A tyrosine in a surface loop marked this site on the MmcQ/YjbR family DNA-binding protein of Actinomyces bowdenii, and all three CDRs of the starting nanobody touched it. The structures and effects described here came from computation, and none was measured at the bench.

Target: MAIAAGISFLFYSTVIYDSRETISQDLFLHERYLFHNPRDVTLRTCNIDLPCVWASASDESTVMKFESKEDARLAANSLPNSRQSNWLVIRFHPNKLTDAEKVEFMKVVDGIYHSEDAWFD

Starting nanobody: QVQLQESGGGLVQAGGSLRLSCAASGSISSDYAMGWYRQAPGKQRELVAVISSVSIYYADSVKGRFTISRDNAKNTVYLQMDSLRPEDTAVYYCNALDLRRAFRQYWGQGTQVTVSS

Predicted starting complex, target first:
Amino acid sequence: MAIAAGISFLFYSTVIYDSRETISQDLFLHERYLFHNPRDVTLRTCNIDLPCVWASASDESTVMKFESKEDARLAANSLPNSRQSNWLVIRFHPNKLTDAEKVEFMKVVDGIYHSEDAWFD
Amino acid sequence: QVQLQESGGGLVQAGGSLRLSCAASGSISSDYAMGWYRQAPGKQRELVAVISSVSIYYADSVKGRFTISRDNAKNTVYLQMDSLRPEDTAVYYCNALDLRRAFRQYWGQGTQVTVSS
């Protein structure tokens, strides 16, 4: 009883923290602040040279999800006008957002992975 | 802990004007993006306008006709709607987005706007 509950807690904690790696594309298929007219662009964006799991584009930016933070980092370093947030890379489209607006959008994206207690709110 | 109360909806003839208000209670600061969405029956909710400390956005369908503004002293956001058209008919929802914790959103109850031909 107690041992099984303890094992379940460790599995839950490990899986739940890792489940942030599986962020759903659905979050970026709806109208959002600074993310207008969203659409699924996975098939035309993700390929062997840019190995995202999924990608969603808006008028303002394209959000790409990678399997690992390392893949996201490599992609962000190779793409112009882009920012990384954990497993996500945001490529900002030219002349759509100001620098201040890009910062605000990154706050929204970073909040998906906020650094503490997402599960306690 | 943020509660939003909309007011100012109603029936108006085409070409008329309405001013929607959204009073916020609780701790609201410049770190919130405040805005308006609308939803007509059987349609998806759509973004109408949003105001933050760094940006003001309008949907293309309302640019030049609608104006969003914010009174920080009253903790209130406004949507001035001019040159109203029948296609503006919808329930209008106030929204507050906490920019420190993304996807933490607060919604009002909605206020009906009906524009007659």
């Amino acid at each position: 009883m107690a041992i099984a509950a303890g094992i379940s807690f460790l599995f839950y904690s490990t899986v739940i923290y890792d489940s942030r790696e599986t962020i759903s594309q659905d979050l970026f298929l709806h109208e959002r602040y600074l993310f207008h007219n969203p659409r699924d662009v996975t098939l035309r964006t993700c390929n062997i040279d840019l190995p995202c799991v999924w990608a969603s584009a808006s008028d303002e930016s394209t959000v790409m999800k990678f399997e690992s933070k390392e893949d996201a980092r490599l992609a962000a370093n190779s793409l112009p006008n882009s920012r990384q947030s954990n497993w996500l890379v945001i490529r900002f489209h030219p002349n759509k957002l100001t620098d201040a607006e890009k910062v605000e959008f990154m706050k929204v994206v970073d909040g998906i992975y906020h650094s503490e207690d997402a599960w306690f709110d | 802990q943020v509660q939003l109360q909309e007011s100012g909806g109603g029936l108006v003839q085409a070409g008329g004007s309405l001013r929607l208000s959204c009073a916020a209670s609780g701790s609201i600061s410049s770190d919130y993006a405040m805005g308006w969405y609308r939803q007509a029956p059987g349609k998806q909710r759509e973004l109408v306008a949003v105001i933050s400390s760094v940006s003001i956005y309008y949907a293309d369908s309302v640019k030049g006709r609608f104006t969003i503004s914010r009174d920080n002293a009253k903790n209130t956001v406004y949507l001035q709607m001019d040159s109203l058209r029948p296609e503006d008919t919808a329930v209008y929802y106030c929204n507050a987005l906490d920019l420190r914790r993304a996807f933490r959103q607060y919604w009002g109850q909605g206020t009906q706007v009906t524009v007659s031909s």

Numbering ran sequentially along each chain. The tyrosine was the target's Y33, and the nanobody also met a helical stretch from the target's A100 to I112. Every swap was in the nanobody, and each mutant was made from and compared with the incumbent, the best design so far.

## Mutant 1: CDR3

L99M, F103Y and Q105E were together predicted to strengthen binding. L99 had touched only the target's Y33, whereas M99 also reached the target's E104, K107 and V108. Methionine's longer, flexible chain probably helped bridge loop and helix, although no swap was tested alone. The ring at 103 moved from the target's I112 to G111 and H114, and neither residue at 105 made lasting contact. This mutant became the incumbent.

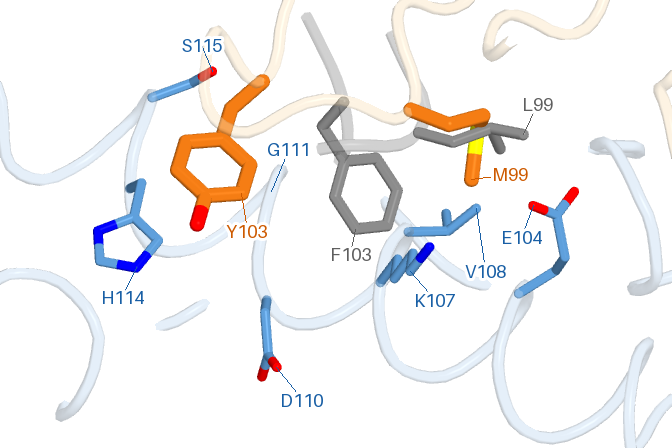
F103Y and L99M near the target's E104, K107, V108, G111 and H114, with old side chains gray, new ones orange and target residues blue. In every panel, a dashed line is a polar contact in that particular model; the text goes by what most predictions agree on, which may be fewer bonds.

## Mutant 2: CDR2 and CDR3

With S53N and E105W, the nanobody was far less likely to bind, by the model. S53 had only grazed the target's E104, and E105 had no stable partner. The mutant could not be placed reliably, and the old contacts did not explain the loss.

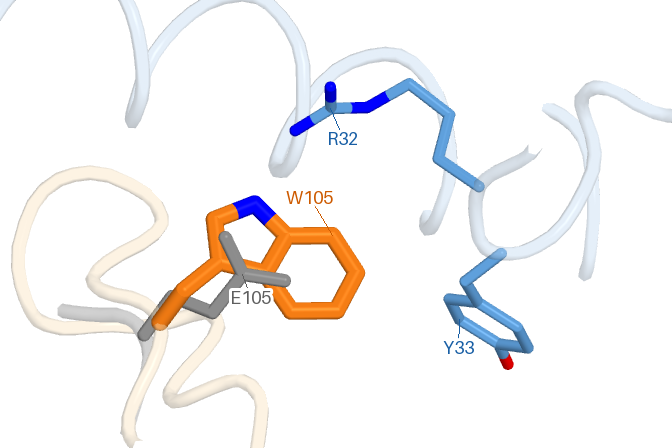
E105W beside the target's R32 and Y33.

## Mutant 3: CDR2 and CDR3

V50A and A102P were predicted to improve binding. The smaller A50 still lay against the target's Y33, and P102 brushed the target's H114, where A102 had lacked a steady contact. The nanobody shifted, and its S52 stopped packing on the tyrosine. These contacts hardly accounted for the gain, though proline may have stiffened CDR3 usefully. Both swaps were carried forward.

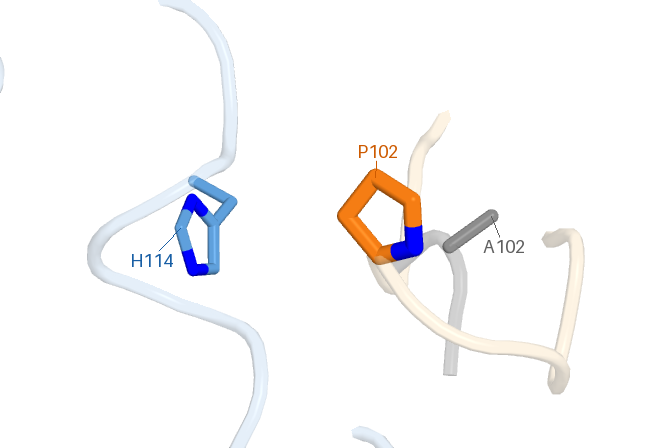
A102P beside the target's H114.

## Mutant 4: all three CDRs

S29N, S52A, L97W and R101H were predicted to strengthen binding greatly. L97 had touched only the target's Y33, but the broad ring of W97 covered the target's R32, Y33 and V108. A52 traded serine's hydrogen bonds to the target's Y33 and E104 for packing on the tyrosine. H101 skimmed the target's H114, where R101 had made no steady contact, and position 29 stayed unengaged.

The nanobody moved again. Its D31 gained a salt bridge to the target's K107, while framework Y37 hydrogen-bonded to the backbone of the target's E31 and L47 packed on that residue. Closer nonpolar packing around the tyrosine may have favored this fit, but the credit belonged to the set, which entered the incumbent.

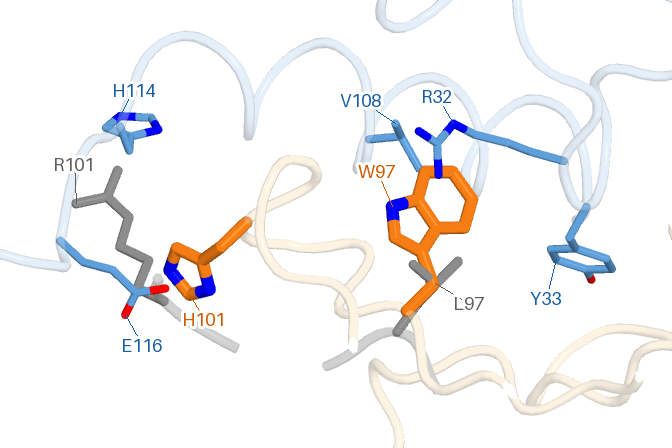
L97W and R101H with the target's R32, Y33, V108 and H114.

## Mutant 5: CDR3 aromatics

The pair W97F and Y103F was predicted to impair binding severely. W97 had spanned the target's loop and helix, and Y103 had come to rest on the target's L27. Phenylalanine offered less surface at 97 and no hydroxyl at 103. Either might have mattered, but no dependable pose emerged to distinguish them.

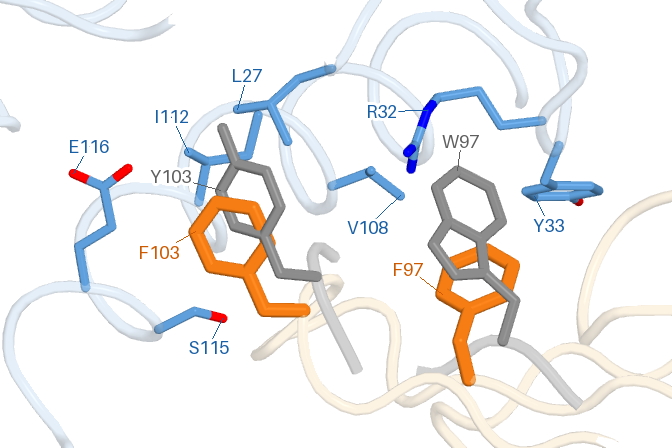
Y103F and W97F with the target's L27, R32, Y33 and V108.

## Mutant 6: CDR2 and CDR3

S55E, Y57Q, D98E and P102I left the nanobody much less likely to bind, by the model. In the incumbent, S55 hydrogen-bonded to the target's Y33 and E101, Y57 leaned on the target's H36, and D98 had no steady partner. P102 nestled among the target's L27, V108, G111 and I112. The mutant's position was uncertain, but E55 could have been repelled by the target's E101, and isoleucine would have lacked proline's backbone constraint.

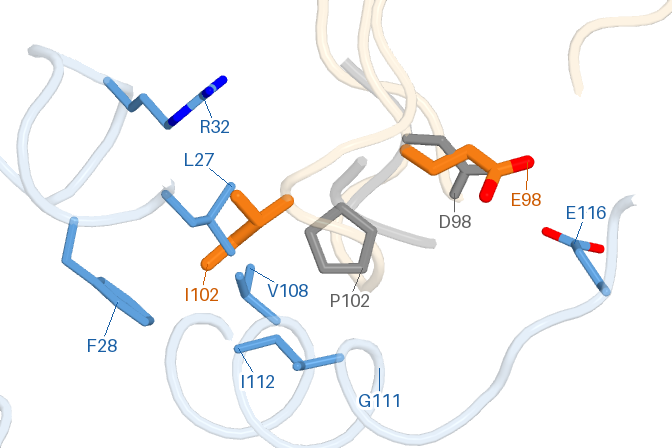
P102I and D98E with the target's L27, V108, G111 and I112.

## Mutant 7: all three CDRs

D31T, V54I and E105D were predicted to weaken binding sharply, leaving no convincing complex. D31 and E105 had formed salt bridges with the target's K107 and R32, respectively. Threonine removed one charge and aspartate shortened the reach of the other, so both pairings were plausibly at risk. V54 had fitted against the target's E101 and E104, where isoleucine may have been too large.

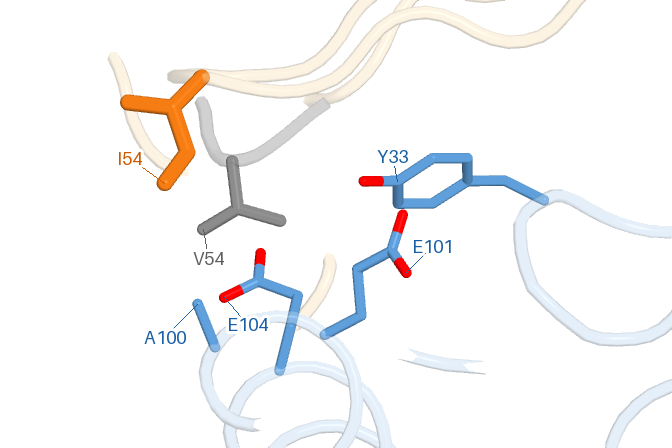
V54I with the target's Y33, E101 and E104.

## Mutant 8: CDR2 and CDR3

A large drop in predicted binding strength followed A52S, W97F and M99L. All three old side chains had touched the target's Y33, with W97 and M99 also reaching the target's V108. The model found no settled arrangement. Serine and leucine had served in the starting design, so any penalty from them probably depended on the incumbent's shifted fit.

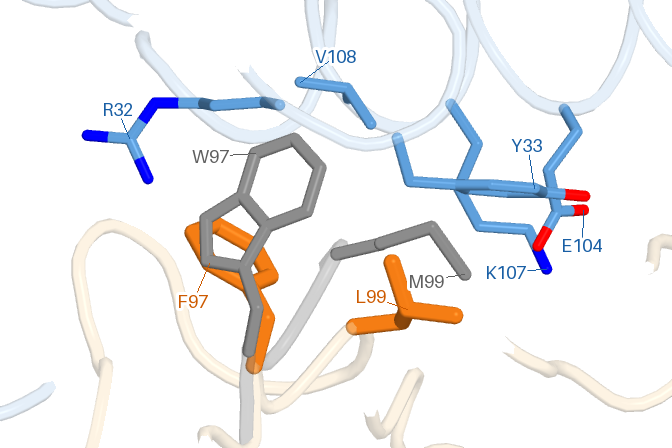
M99L and W97F with the target's R32, Y33, E104 and V108.

## Mutant 9: CDR3

Y103D and R104I were predicted to impair binding greatly. Y103 had covered the target's L27, while R104 had only a glancing contact with the target's D121. No trustworthy pose resulted, but a short, charged aspartate would be expected to make a poor neighbor for leucine.

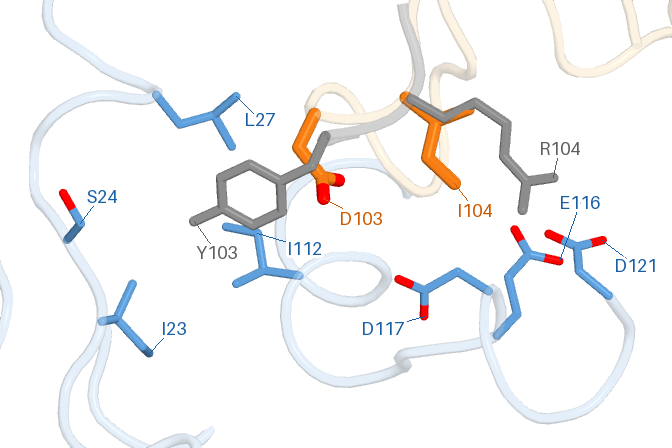
Y103D and R104I with the target's L27 and D121.

## Mutant 10: CDR2 and CDR3

The mutant carrying A52S, M99L, Y103G and R104N was far less likely to bind, by the model, and could not be docked with certainty. A52 and M99 had flanked the target's Y33, and glycine left no side chain to cover the target's L27. Reduced packing seemed a likelier cause than losing the faint contact of R104.

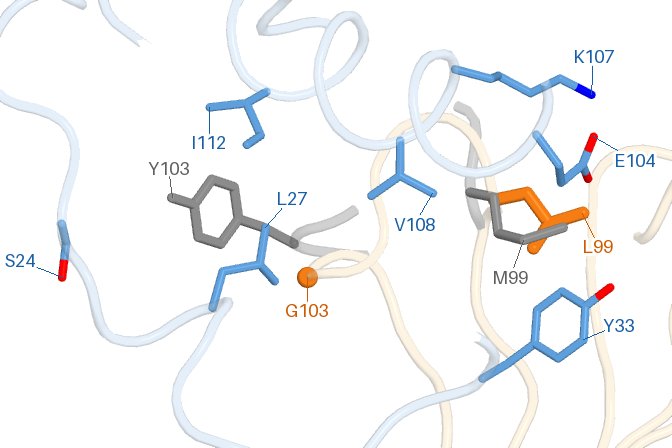
M99L and Y103G with the target's L27, Y33, E104 and V108.

## Mutant 11: CDR1 and CDR2

A33E, S53I, S55A and Y57Q were predicted to weaken binding drastically, and the pose was unresolved. The nanobody's A33 had sat against the target's Y33, possibly leaving little room for glutamate. Alanine at 55 lacked serine's hydrogen-bonding hydroxyl, and glutamine at 57 lacked the ring that had met the target's H36. Isoleucine added bulk at the marginal position 53.

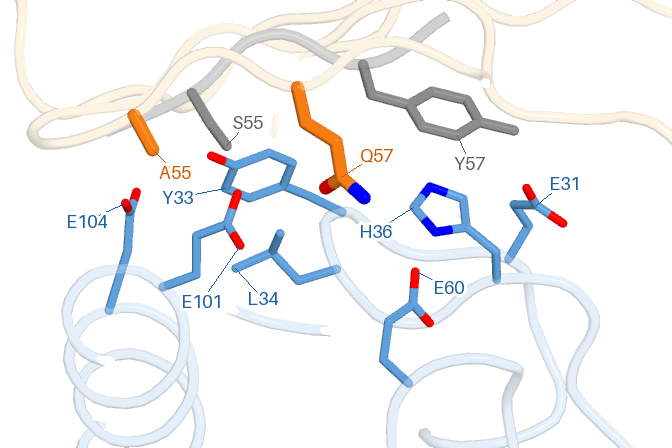
S55A and Y57Q with the target's Y33, H36 and E101.

## Mutant 12: CDR3

Two reversions, H101R and P102A, were predicted to impair binding heavily. H101 had scarcely reached the target's H114, whereas P102 had occupied the nonpolar patch around the target's V108 and I112. That made the proline the likelier loss, although the mutant gave no reliable structure and the swaps were not separated.

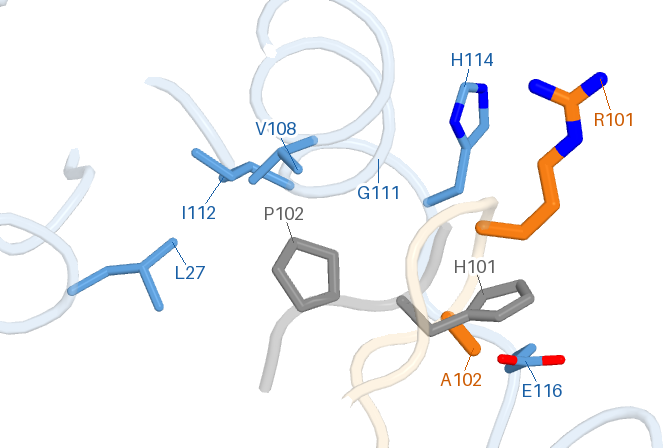
P102A and H101R with the target's L27, V108, I112 and H114.

## Mutant 13: CDR2 and CDR3

A52S, M99L and Y103G made the nanobody much less likely to bind, by the model, again without a credible pose. This was mutant 10 with R104 retained, so the arginine did not rescue it. The three swaps sufficed, presumably by disturbing packing on the target's Y33 and L27.

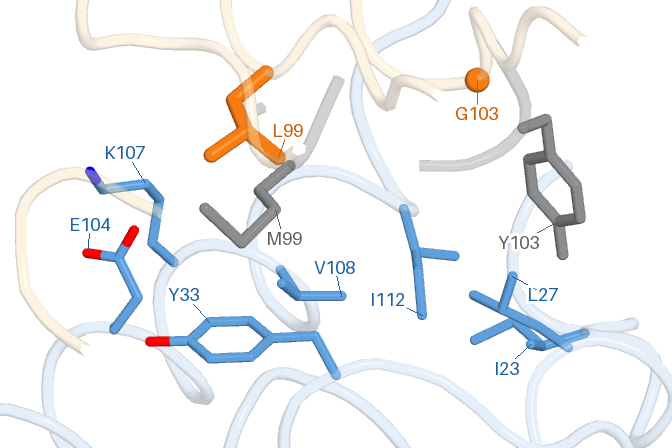
M99L and Y103G with the target's L27, Y33 and V108.

## Mutant 14: CDR3

W97I, H101W and R104S were predicted to weaken binding greatly, and the placement was doubtful. H101 and R104 had been peripheral, while W97 had lain across the target's R32, Y33 and V108. Like leucine and phenylalanine, isoleucine may have been too small to fill that space, though the added bulk at 101 could also have hurt.

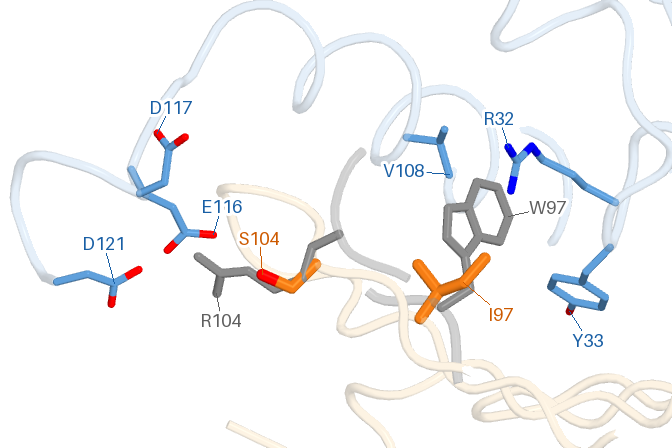
W97I and R104S with the target's R32, Y33, V108 and D121.

## Mutant 15: CDR1 and CDR3

With A33Q and D98E, binding was predicted to be strongly impaired, and no firm pose was found. Like glutamate earlier, glutamine at 33 may have crowded the target's Y33. D98 had made no steady contact, but both mutants bearing D98E fared badly, so an effect on loop shape remained possible.

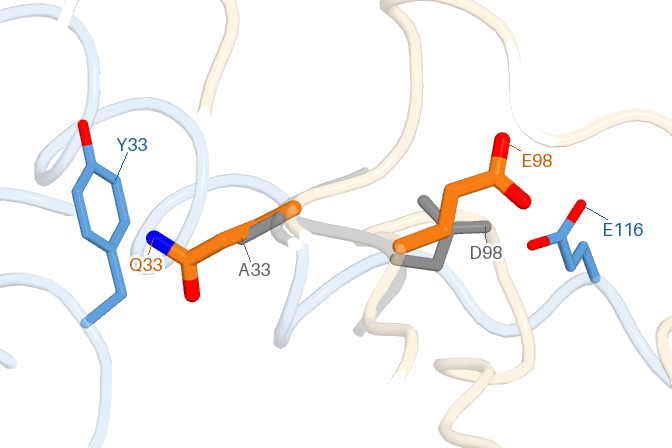
A33Q and D98E with the target's Y33 and E116.

## Mutant 16: CDR2 and CDR3

Y57L and Y103M yielded a nanobody far less likely to bind, by the model. The tyrosines had rested on the target's H36 and L27, respectively. Although the mutant's orientation was unclear, the result suggested that hydrophobicity alone could not replace tyrosine at one or both positions.

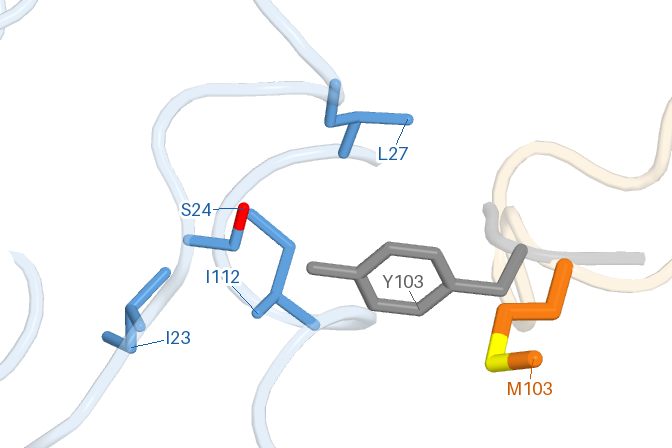
Y103M with the target's I23, S24, L27 and I112.

## What the target wanted

The best design was mutant 4, with a confidently modelled interface and much stronger predicted binding than the start. It carried S29N, V50A, S52A, L97W, L99M, R101H, A102P, F103Y and Q105E.

Final nanobody: QVQLQESGGGLVQAGGSLRLSCAASGSINSDYAMGWYRQAPGKQRELVAAIASVSIYYADSVKGRFTISRDNAKNTVYLQMDSLRPEDTAVYYCNAWDMRHPYREYWGQGTQVTVSS

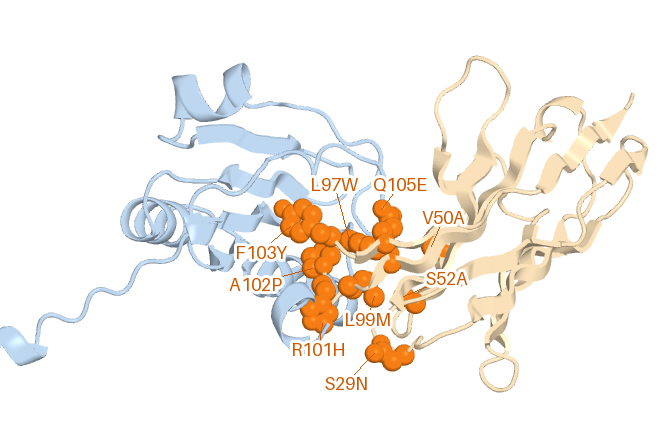
The final complex, with the target pale blue, the nanobody pale orange and side chains that differ from the start as orange spheres.

The predictions favored surrounding the target's Y33 with small alanines at nanobody positions 33, 50 and 52, and with W97 and M99 long enough to reach the target's V108 as well. They favored a compact proline at 102 on the neighboring nonpolar patch, and tyrosines at 57 and 103 against the target's H36 and L27. The preferred polar partners were a serine at 55 for the target's Y33 and E101, and acidic D31 and E105 for the target's K107 and R32.

The predictions argued against long polar side chains at nanobody position 33, smaller ones at 97, replacing P102, S55 or either tyrosine, and disturbing the salt bridges. Because every mutant combined swaps, the support was stronger for this arrangement as a whole than for any single residue.